# Reading a nanobody interface with pullulanase, edit by edit

The target is pullulanase from Bacillales, possibly a single domain of it: MNIKELLLSQIEKVVISLRYDFLYDDEFGQLLCQVIQRDSVGSIESTPLSFQIQINEEKGTGRLIYYQAEGEMNRQSFDIENPATIVDILTFLTGILGPDSISSKK

The starting nanobody, numbered sequentially rather than by an antibody scheme, is: ELQLVESGGGLVQAGGSLTVSCAASGFTLSKYLMGWSRQAPGKERELVAYIIQSGKTDYEDTVKGRFTISRDNAKNTLYLQMNSLKPEDTAMYYCARLNVYTFEPTYWGQGTQVTVSG

Backbone model:
């Protein structure tokens, strides 16, 4: 199991545990990720977080990129060879998507 | 080379059932947002059903309860089982890989014709 598969697996588990759906796509070394909130009848109500994960396997580095409602780009860099990086990414996502998060308000 | 090849279309009487298939090559289809679109004569193409990476599905309202999207990851194949077919289901059916942000097709096959006679 490679680092992309591990990251996606753990991100999906956290997103689903917070009652969202998770979609992703792999385009030329970038993971395009979308978090979906559904209404009570199952329709898409909002997309509280869209983000990218960029992986440079040659350097062993990665970057999580997302835009906040004010249009400001936010970046979080990580070392893809370090297992603790997955925990940091999941903690970051939980902070953004958690029940009282300011970021989930748009 | 990325390819999507639809098959299994045909002529069916109203109230009947038909399953169409889509063989994917060049990528692992369970890793992507996949769906079925259809285009009836003189109409715009419309998304009918999709399946996300986790396996969760959703459907256009007019087919909900009658159509089932599924996949077989070992065969890298996407399916659409269509039950209780109506003449208005007559269309070219396209397997598609969808953009995760817009749900618009980014890749699709040549389609398979489904014709429902009343």
């Amino acid at each position: 199991m490679n680092i992309k598969e591990l990251l996606l697996s753990q991100i999906e588990k956290v997103v689903i545990s917070l009652r969202y759906d998770f979609l992703y796509d792999d385009e030329f070394g970038q993971l395009l990720c979308q978090v979906i909130q559904r209404d009570s009848v199952g329709s898409i109500e909002s997309t509280p977080l869209s983000f990218q994960i960029q992986i440079n396997e040659e350097k062993g580095t990665g970057r999580l990129i997302y835009y906040q409602a004010e249009g400001e780009m936010n970046r979080q860099s990580f070392d893809i060879e370090n297992p603790a990086t997955i925990v940091d990414i999941l903690t970051f996502l939980t902070g953004i998507l958690g029940p009282d998060s300011i970021s989930s308000k748009k | 080379e990325l390819q999507l090849v639809e098959s299994g279309g045909g002529l069916v009487q109203a109230g009947g059932s038909l399953t169409v298939s889509c063989a994917a090559s060049g990528f692992t289809l369970s890793k992507y947002l996949m769906g079925w679109s259809r285009q009836a004569p003189g109409k715009e193409r419309e998304l009918v059903a999709y399946i996300i990476q986790s396996g969760k599905t959703d459907y256009e309202d007019t087919v909900k309860g009658r159509f089932t999207i599924s996949r077989d990851n070992a065969k890298n194949t996407l399916y659409l089982q269509m039950n209780s077919l109506k003449p208005e289901d007559t269309a070219m059916y396209y397997c598609a890989r969808l953009n995760v942000y817009t749900f618009e097709p980014t890749y699709w096959g040549q389609g398979t014709q489904v014709t429902v006679s009343g």

All structures and binding effects here are computed predictions, not measurements.

## 1. Would K31S make the binder better?

Probably not; it looks worse than the reference, meaning the best design so far, which for now is the start. The edit trades a long, positive lysine in CDR1 for a small, neutral serine. Neither design can be placed reliably on the target, so contacts cannot explain the drop.

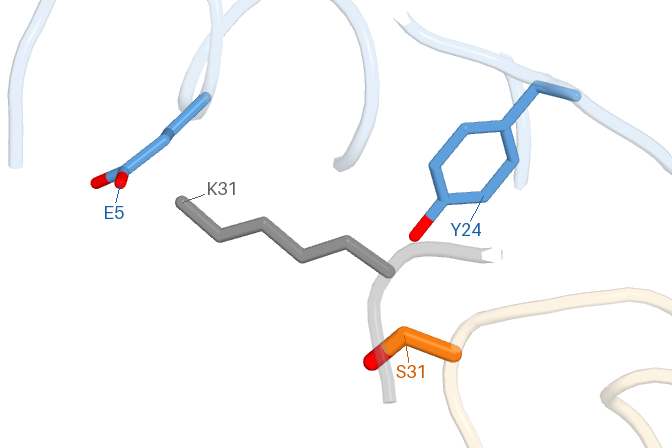
K31S near target E5 and Y24, with the old side chain in gray, the new one in orange and target residues in blue. Only one of the repeated predictions is pictured each time, with dashes for its possible hydrogen bonds; the text goes by what most predictions agree on, which may be fewer bonds.

## 2. What does Y50E do to binding?

It is predicted to impair it, so the binder keeps Y50. Glutamate replaces a broad aromatic surface in CDR2 with a flexible, negative side chain. Either the lost ring or the added charge could matter, but the binding geometry is too uncertain to tell.

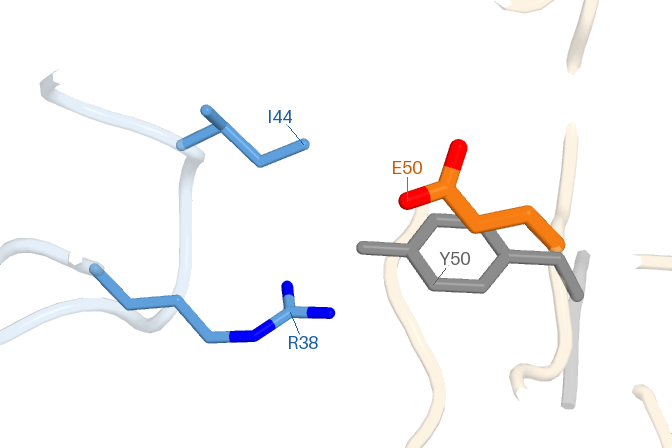
Y50E with target R38 and I44.

## 3. Which way does L33S+D58Y shift affinity?

Downward; predicted affinity drops, and the pair is set aside. CDR1 loses a hydrophobic leucine to serine, while CDR2 exchanges an acid for an aromatic ring. With two simultaneous edits and no dependable model of the complex, neither can be assigned the blame.

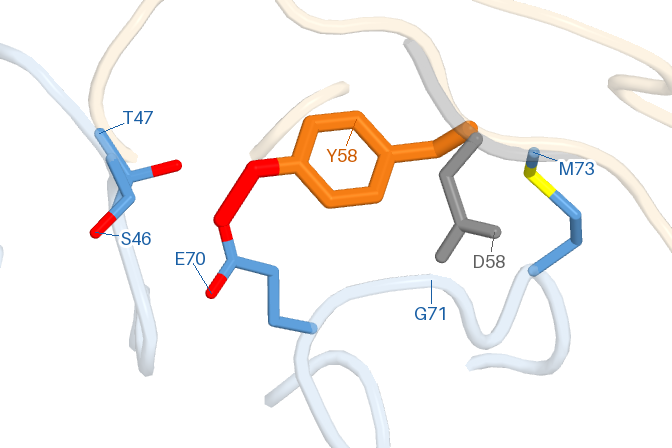
D58Y with target S46, T47, E70, G71 and M73, with the old binder laid onto the new pose.

## 4. Does Y50W+F103M help or hurt binding?

It hurts, by prediction, and the reference stands. The ring at CDR2 position 50 grows larger, and the ring at CDR3 position 103 gives way to a flexible methionine. Both sites stay largely hydrophobic while changing shape, but there are no trustworthy contacts to interpret.

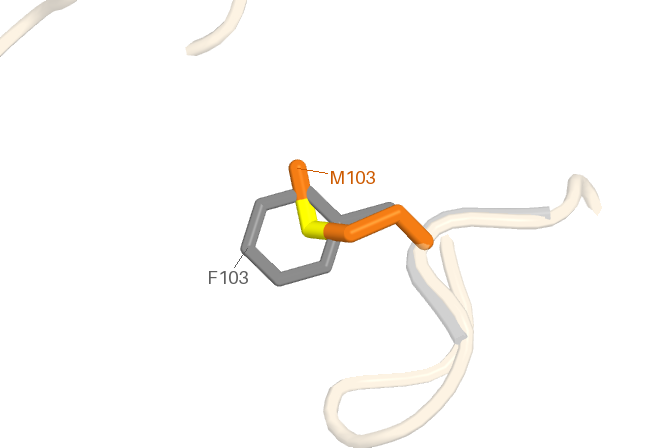
F103M, with the old binder laid onto the new pose and no target residue close enough to draw.

## 5. Y101S: keep or toss?

Toss; modelled binding worsens. Serine retains a hydroxyl at this CDR3 position but gives up the ring and most of the reach. That suggests the larger side chain is useful, although neither design docks clearly enough to show how.

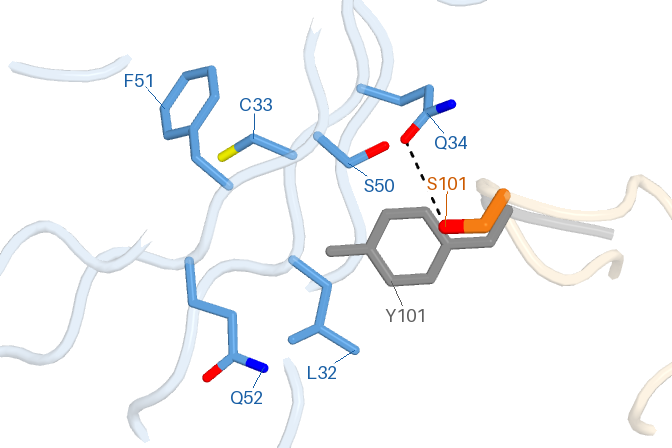
Y101S with target L32, C33, Q34, S50, F51 and Q52.

## 6. Would S54L make the binder better?

Probably not; the prediction is worse, and the start remains the reference. Leucine adds greasy bulk to CDR2 where serine offers a small polar group. The binder's placement is still unresolved, and so is the cause.

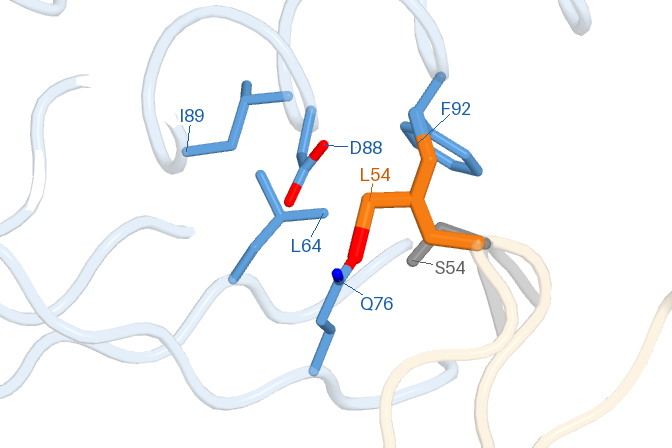
S54L with target L64, Q76, D88, I89 and F92, with the old binder laid onto the new pose.

## 7. What does Y32K do to binding?

It greatly improves predicted binding, and this variant becomes the reference. With tyrosine at this CDR1 position, the binder has no well-defined place on the target. With lysine it has one, in which K32 lies against target D25 and forms a salt bridge with it.

Lysine carries a positive charge at the end of a flexible chain, so it can reach and pair with a carboxylate as neutral tyrosine cannot. Target D25 begins an acidic run, D25, D26 and E27, and matching that charge plausibly helps anchor the loop.

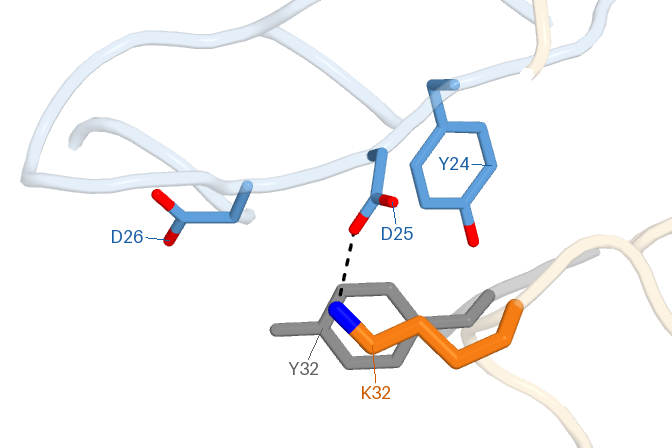
Y32K with target Y24, D25 and D26.

## 8. Which way does K31R+D58Y shift affinity?

Sharply upward, by prediction, and both edits join Y32K in the reference. In CDR1, K31 forms a salt bridge with target E5 alone, whereas the broader charged group of R31 bridges both E5 and D26. In CDR2, D58 gives up a salt bridge with target R38. Its replacement, Y58, rests against target R38 and G42 and hydrogen bonds to D21.

Elsewhere, framework residue K64 gains a hydrogen bond to the backbone of target V41, and R97 in CDR3 gains a salt bridge with target E27. Tyrosine may suit its mixed-charge site because it offers packing and a hydrogen bond without bringing another acid near target D21. Still, the gain belongs to the pair, since this trial isolates neither edit.

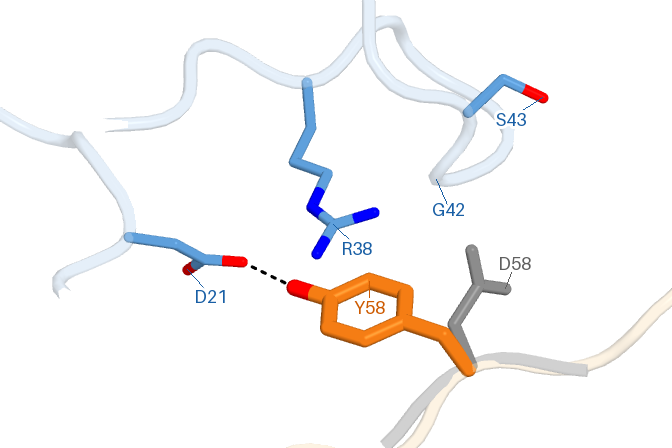
D58Y with target D21, R38, G42 and S43.

## 9. Does S54R+Y101R help or hurt binding?

It is predicted to hurt, so neither edit is kept. In CDR2, S54 only grazes target E12, while R54 lies against E12 and I16 and forms a salt bridge with D21. In CDR3, however, Y101 nestles among target L32, C33, Q34 and S50 and hydrogen bonds to the backbones of C33 and F51. R101 retains only the packing against Q34.

Binder V100 picks up contact with target D25 but loses its backbone hydrogen bond to Q34, and binder I52 parts from target D21. The losses around position 101 probably outweigh the new contacts at 54, though the edits are not tested separately.

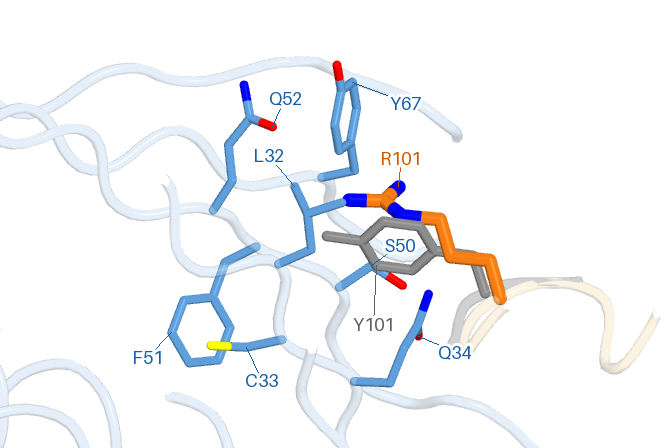
Y101R with target L32, C33, Q34, S50, F51, Q52 and Y67.

## 10. I52V+Q53L: keep or toss?

Toss; computed binding is far worse. In the reference's CDR2, I52 presses against target D21 and L23, while Q53 lies along target Y24 and hydrogen bonds to its backbone. Valine is a carbon shorter than isoleucine, and leucine's side chain cannot hydrogen bond. Either change might undermine the loop, but the variant no longer docks reliably, so its contacts are unknown.

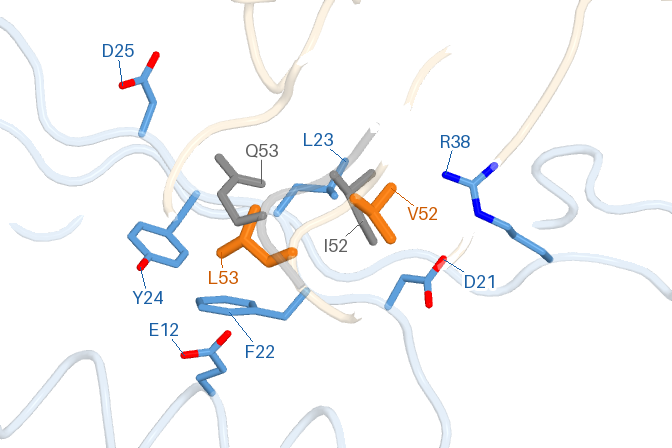
I52V+Q53L with target E12, D21, F22, L23, Y24, D25 and R38.

## 11. Would V100H make the binder better?

Probably not; it looks worse, and valine stays. In CDR3, V100 sits against target L23, Y24 and L32 and makes a backbone hydrogen bond to Q34. Histidine keeps those packing partners, adds target D25 and hydrogen bonds to the backbone of L32 instead.

The cost appears next door, where binder Y101 loses its packing against target L32 and C33 and its hydrogen bond to C33. The larger, more polar ring seems to make its own contacts at its neighbour's expense.

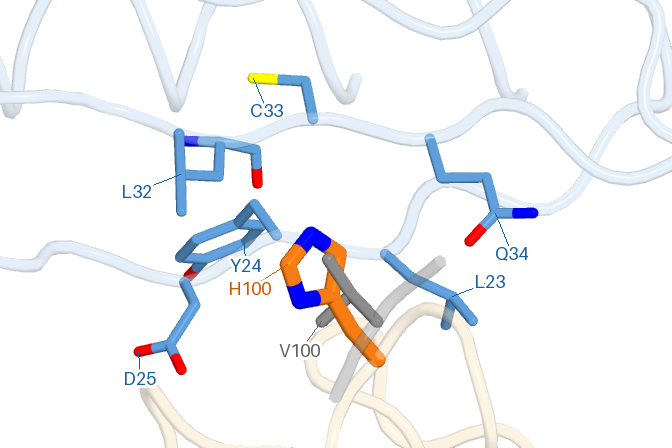
V100H with target L23, Y24, D25, L32, C33 and Q34.

## 12. What does R31L+Y101N do to binding?

It impairs predicted binding, leaving the reference unchanged. In CDR1, L31 merely brushes target Y24, where arginine bridges E5 and D26. In CDR3, the short N101 hardly reaches target Q34 and loses the tyrosine's packing and hydrogen bonds. The salt bridge from binder K32 to target D26 also goes, as does the bond from binder V100 to target Q34. Both loops lose contacts, so their shares of the drop are unclear.

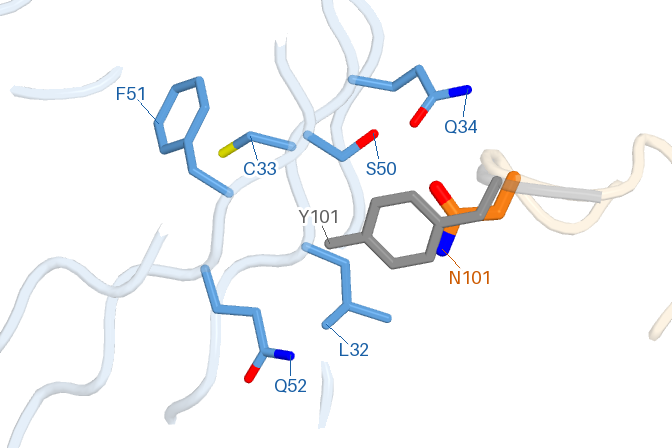
Y101N with target L32, C33, Q34, S50, F51 and Q52.

## 13. Which way does L33T shift affinity?

Downward; affinity is expected to fall, so leucine is retained. Binder L33, in CDR1, makes a hydrophobic contact with target L23 that the shorter, more polar threonine almost entirely loses. Binder R31 and K32 also both lose their salt bridges to target D26, which suggests that leucine helps position its charged neighbours.

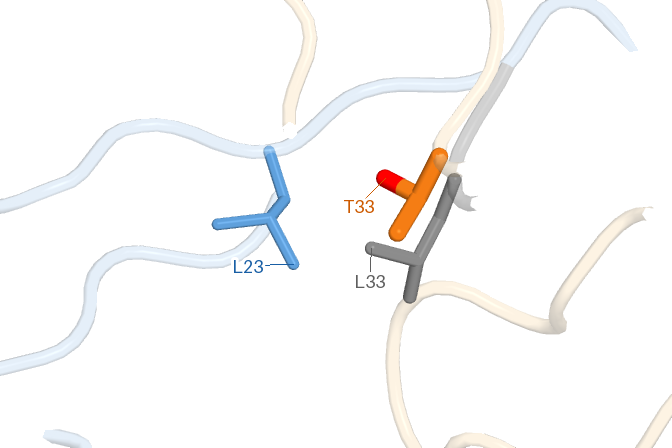
L33T with target L23.

## 14. Does Q53Y help or hurt binding?

It hurts badly in the prediction and is dropped. Glutamine at this CDR2 position both touches target Y24 and hydrogen bonds to its backbone, while the tyrosine variant has no convincing placement at all. A bulky, rigid ring probably cannot reproduce the fit of a slender amide, even though it carries a hydrogen-bonding group of its own.

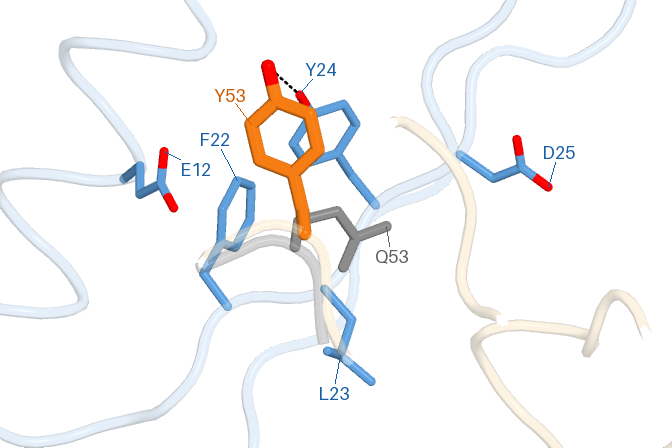
Q53Y with target E12, F22, L23, Y24 and D25.

## 15. K56R+Y58D: keep or toss?

Toss; predicted binding weakens with these two CDR2 edits. R56 preserves the lysine's salt bridge with target D21 but also presses against target R38, bringing two positive charges together. D58 regains its salt bridge with R38 while surrendering the tyrosine's packing and its hydrogen bond to D21. Binder K64 loses its bond to the backbone of target V41 as well. Charge repulsion, the missing ring or both could be responsible.

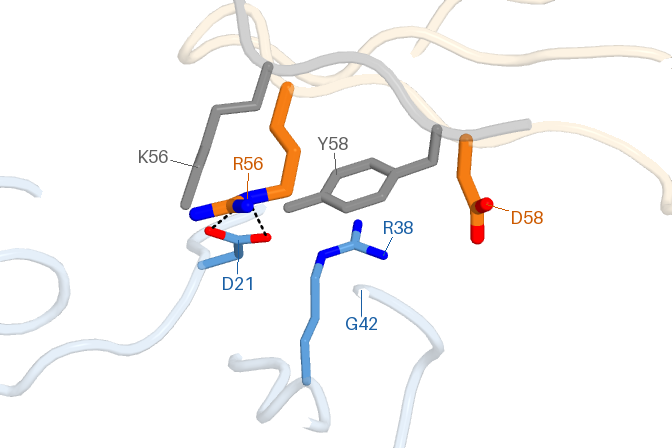
K56R+Y58D with target D21, R38 and G42.

## 16. Would L33K+Y58F make the binder better?

Probably not; it looks far worse, and the reference holds. Lysine puts a charge where CDR1 meets the hydrophobic target L23. Phenylalanine removes the CDR2 hydroxyl that bonds to target D21. Both are plausible liabilities, but the variant's modelled complex is too uncertain to separate them.

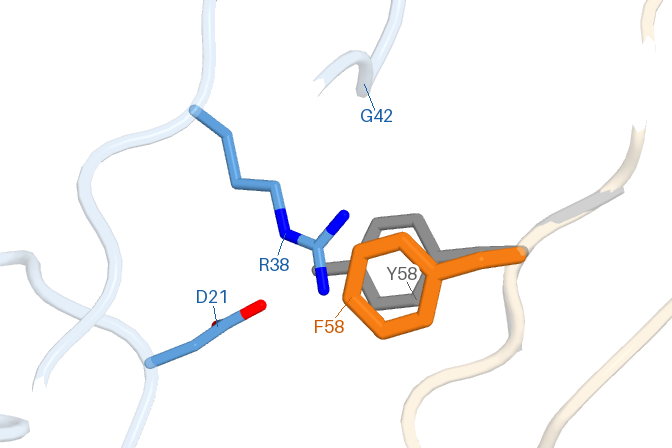
Y58F with target D21, R38 and G42, with the variant laid onto the earlier design's pose.

## 17. What does R31Y do to binding?

It has about no predicted effect, so the reference keeps arginine. Tyrosine gives up the CDR1 salt bridges with target E5 and D26 and leans against target Y24 instead. Meanwhile, binder Q53 gains contact with target L23, binder S54 makes a backbone hydrogen bond to target E12, and binder R97 pairs with target D25. These gains appear to offset the losses, so a positive charge at position 31 does not seem essential.

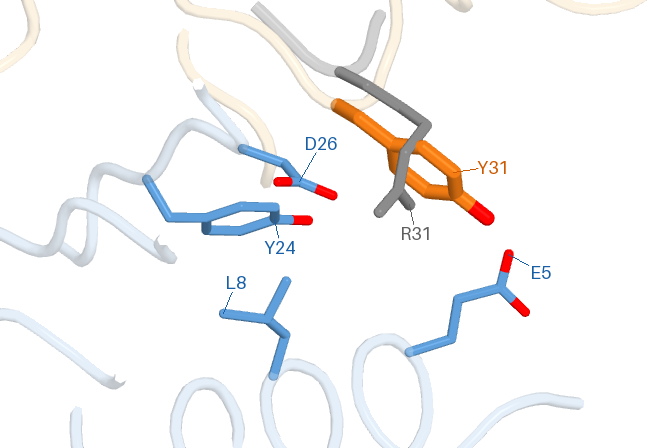
R31Y with target E5, L8, Y24 and D26.

## 18. Which way does L33Y shift affinity?

Steeply downward, by prediction, so the edit is discarded. Leucine fits against target L23, but with tyrosine at this CDR1 position the binder loses its well-defined placement. The ring may be too large or the wrong shape. Since the smaller threonine also does worse, the site seems to favor a medium-sized aliphatic side chain.

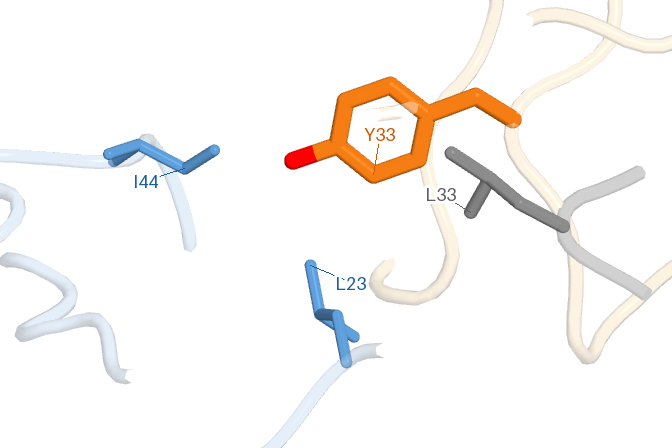
L33Y with target L23 and I44.

## 19. Does R31K+Y101R help or hurt binding?

It hurts modelled binding, and neither edit is carried forward. In CDR1, K31 keeps the salt bridge with target E5 but not D26, and binder K32 loses D26 too. In CDR3, R101 again holds only target Q34 out of the tyrosine's partners. Binder V100 loses its backbone bond to Q34.

New packing, of binder Y50 against target R38 and binder V100 against target D25, apparently does not compensate. The result fits the other losses seen when Y101 is replaced, although R31K may contribute.

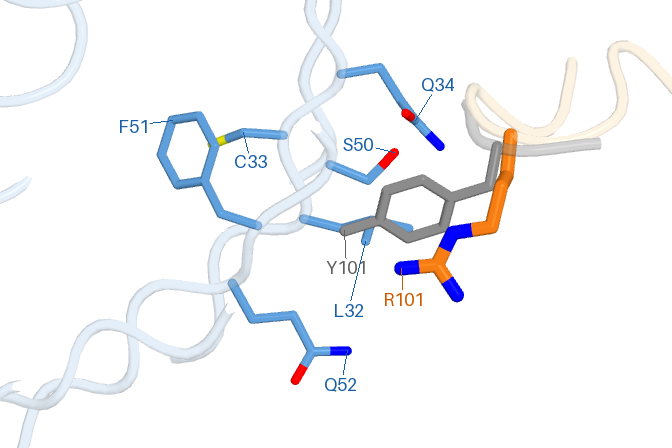
Y101R with target L32, C33, Q34, S50, F51 and Q52.

## What this target wants from a binder

The best design overall carries K31R+Y32K+D58Y. It ranks far above the start and has a confidently predicted interface.

Its sequence is: ELQLVESGGGLVQAGGSLTVSCAASGFTLSRKLMGWSRQAPGKERELVAYIIQSGKTYYEDTVKGRFTISRDNAKNTLYLQMNSLKPEDTAMYYCARLNVYTFEPTYWGQGTQVTVSG

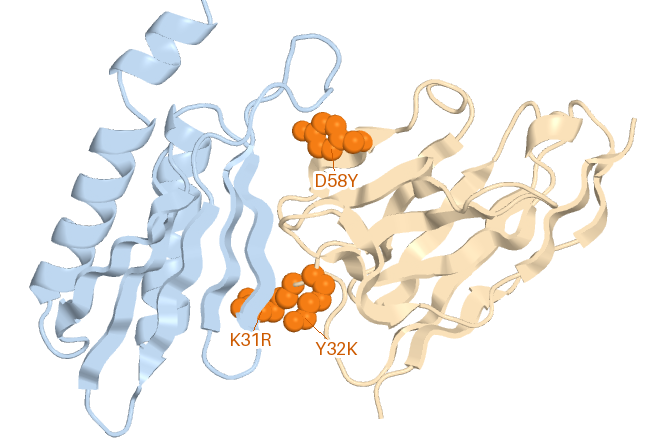
The whole final complex, with the target in pale blue, the binder in pale orange and the side chains that differ from the start as orange spheres.

The predictions favor positive side chains facing the target's acids. The clearest case is lysine at binder position 32, which pairs with target D25 and D26. Binder R97 meets target E27, and binder K56 meets target D21. Position 31 is more flexible, with arginine's salt bridges and tyrosine's packing faring about equally.

They also favor a closely fitted hydrophobic cluster around target L23, made of binder L33, I52, V100 and F103, the last of which also touches target I36 and I44. Nearby, glutamine at binder position 53 supplies a slim hydrogen-bonding partner for the backbone of target Y24.

Tyrosines suit the sites that offer both packing and hydrogen bonds: binder Y101 against the target strands bearing C33 and F51, and binder Y58 beside target D21, R38 and G42. Binder Y50 adds a hydrogen bond to target R38, and framework K64 adds one to the backbone of target V41.

The predictions argue against polar or bulky replacements at binder position 33, larger rings at 53 or 100, an acid at 50, and giving up Y101. They also disfavor edits that gain a local contact while loosening a well-seated neighbour.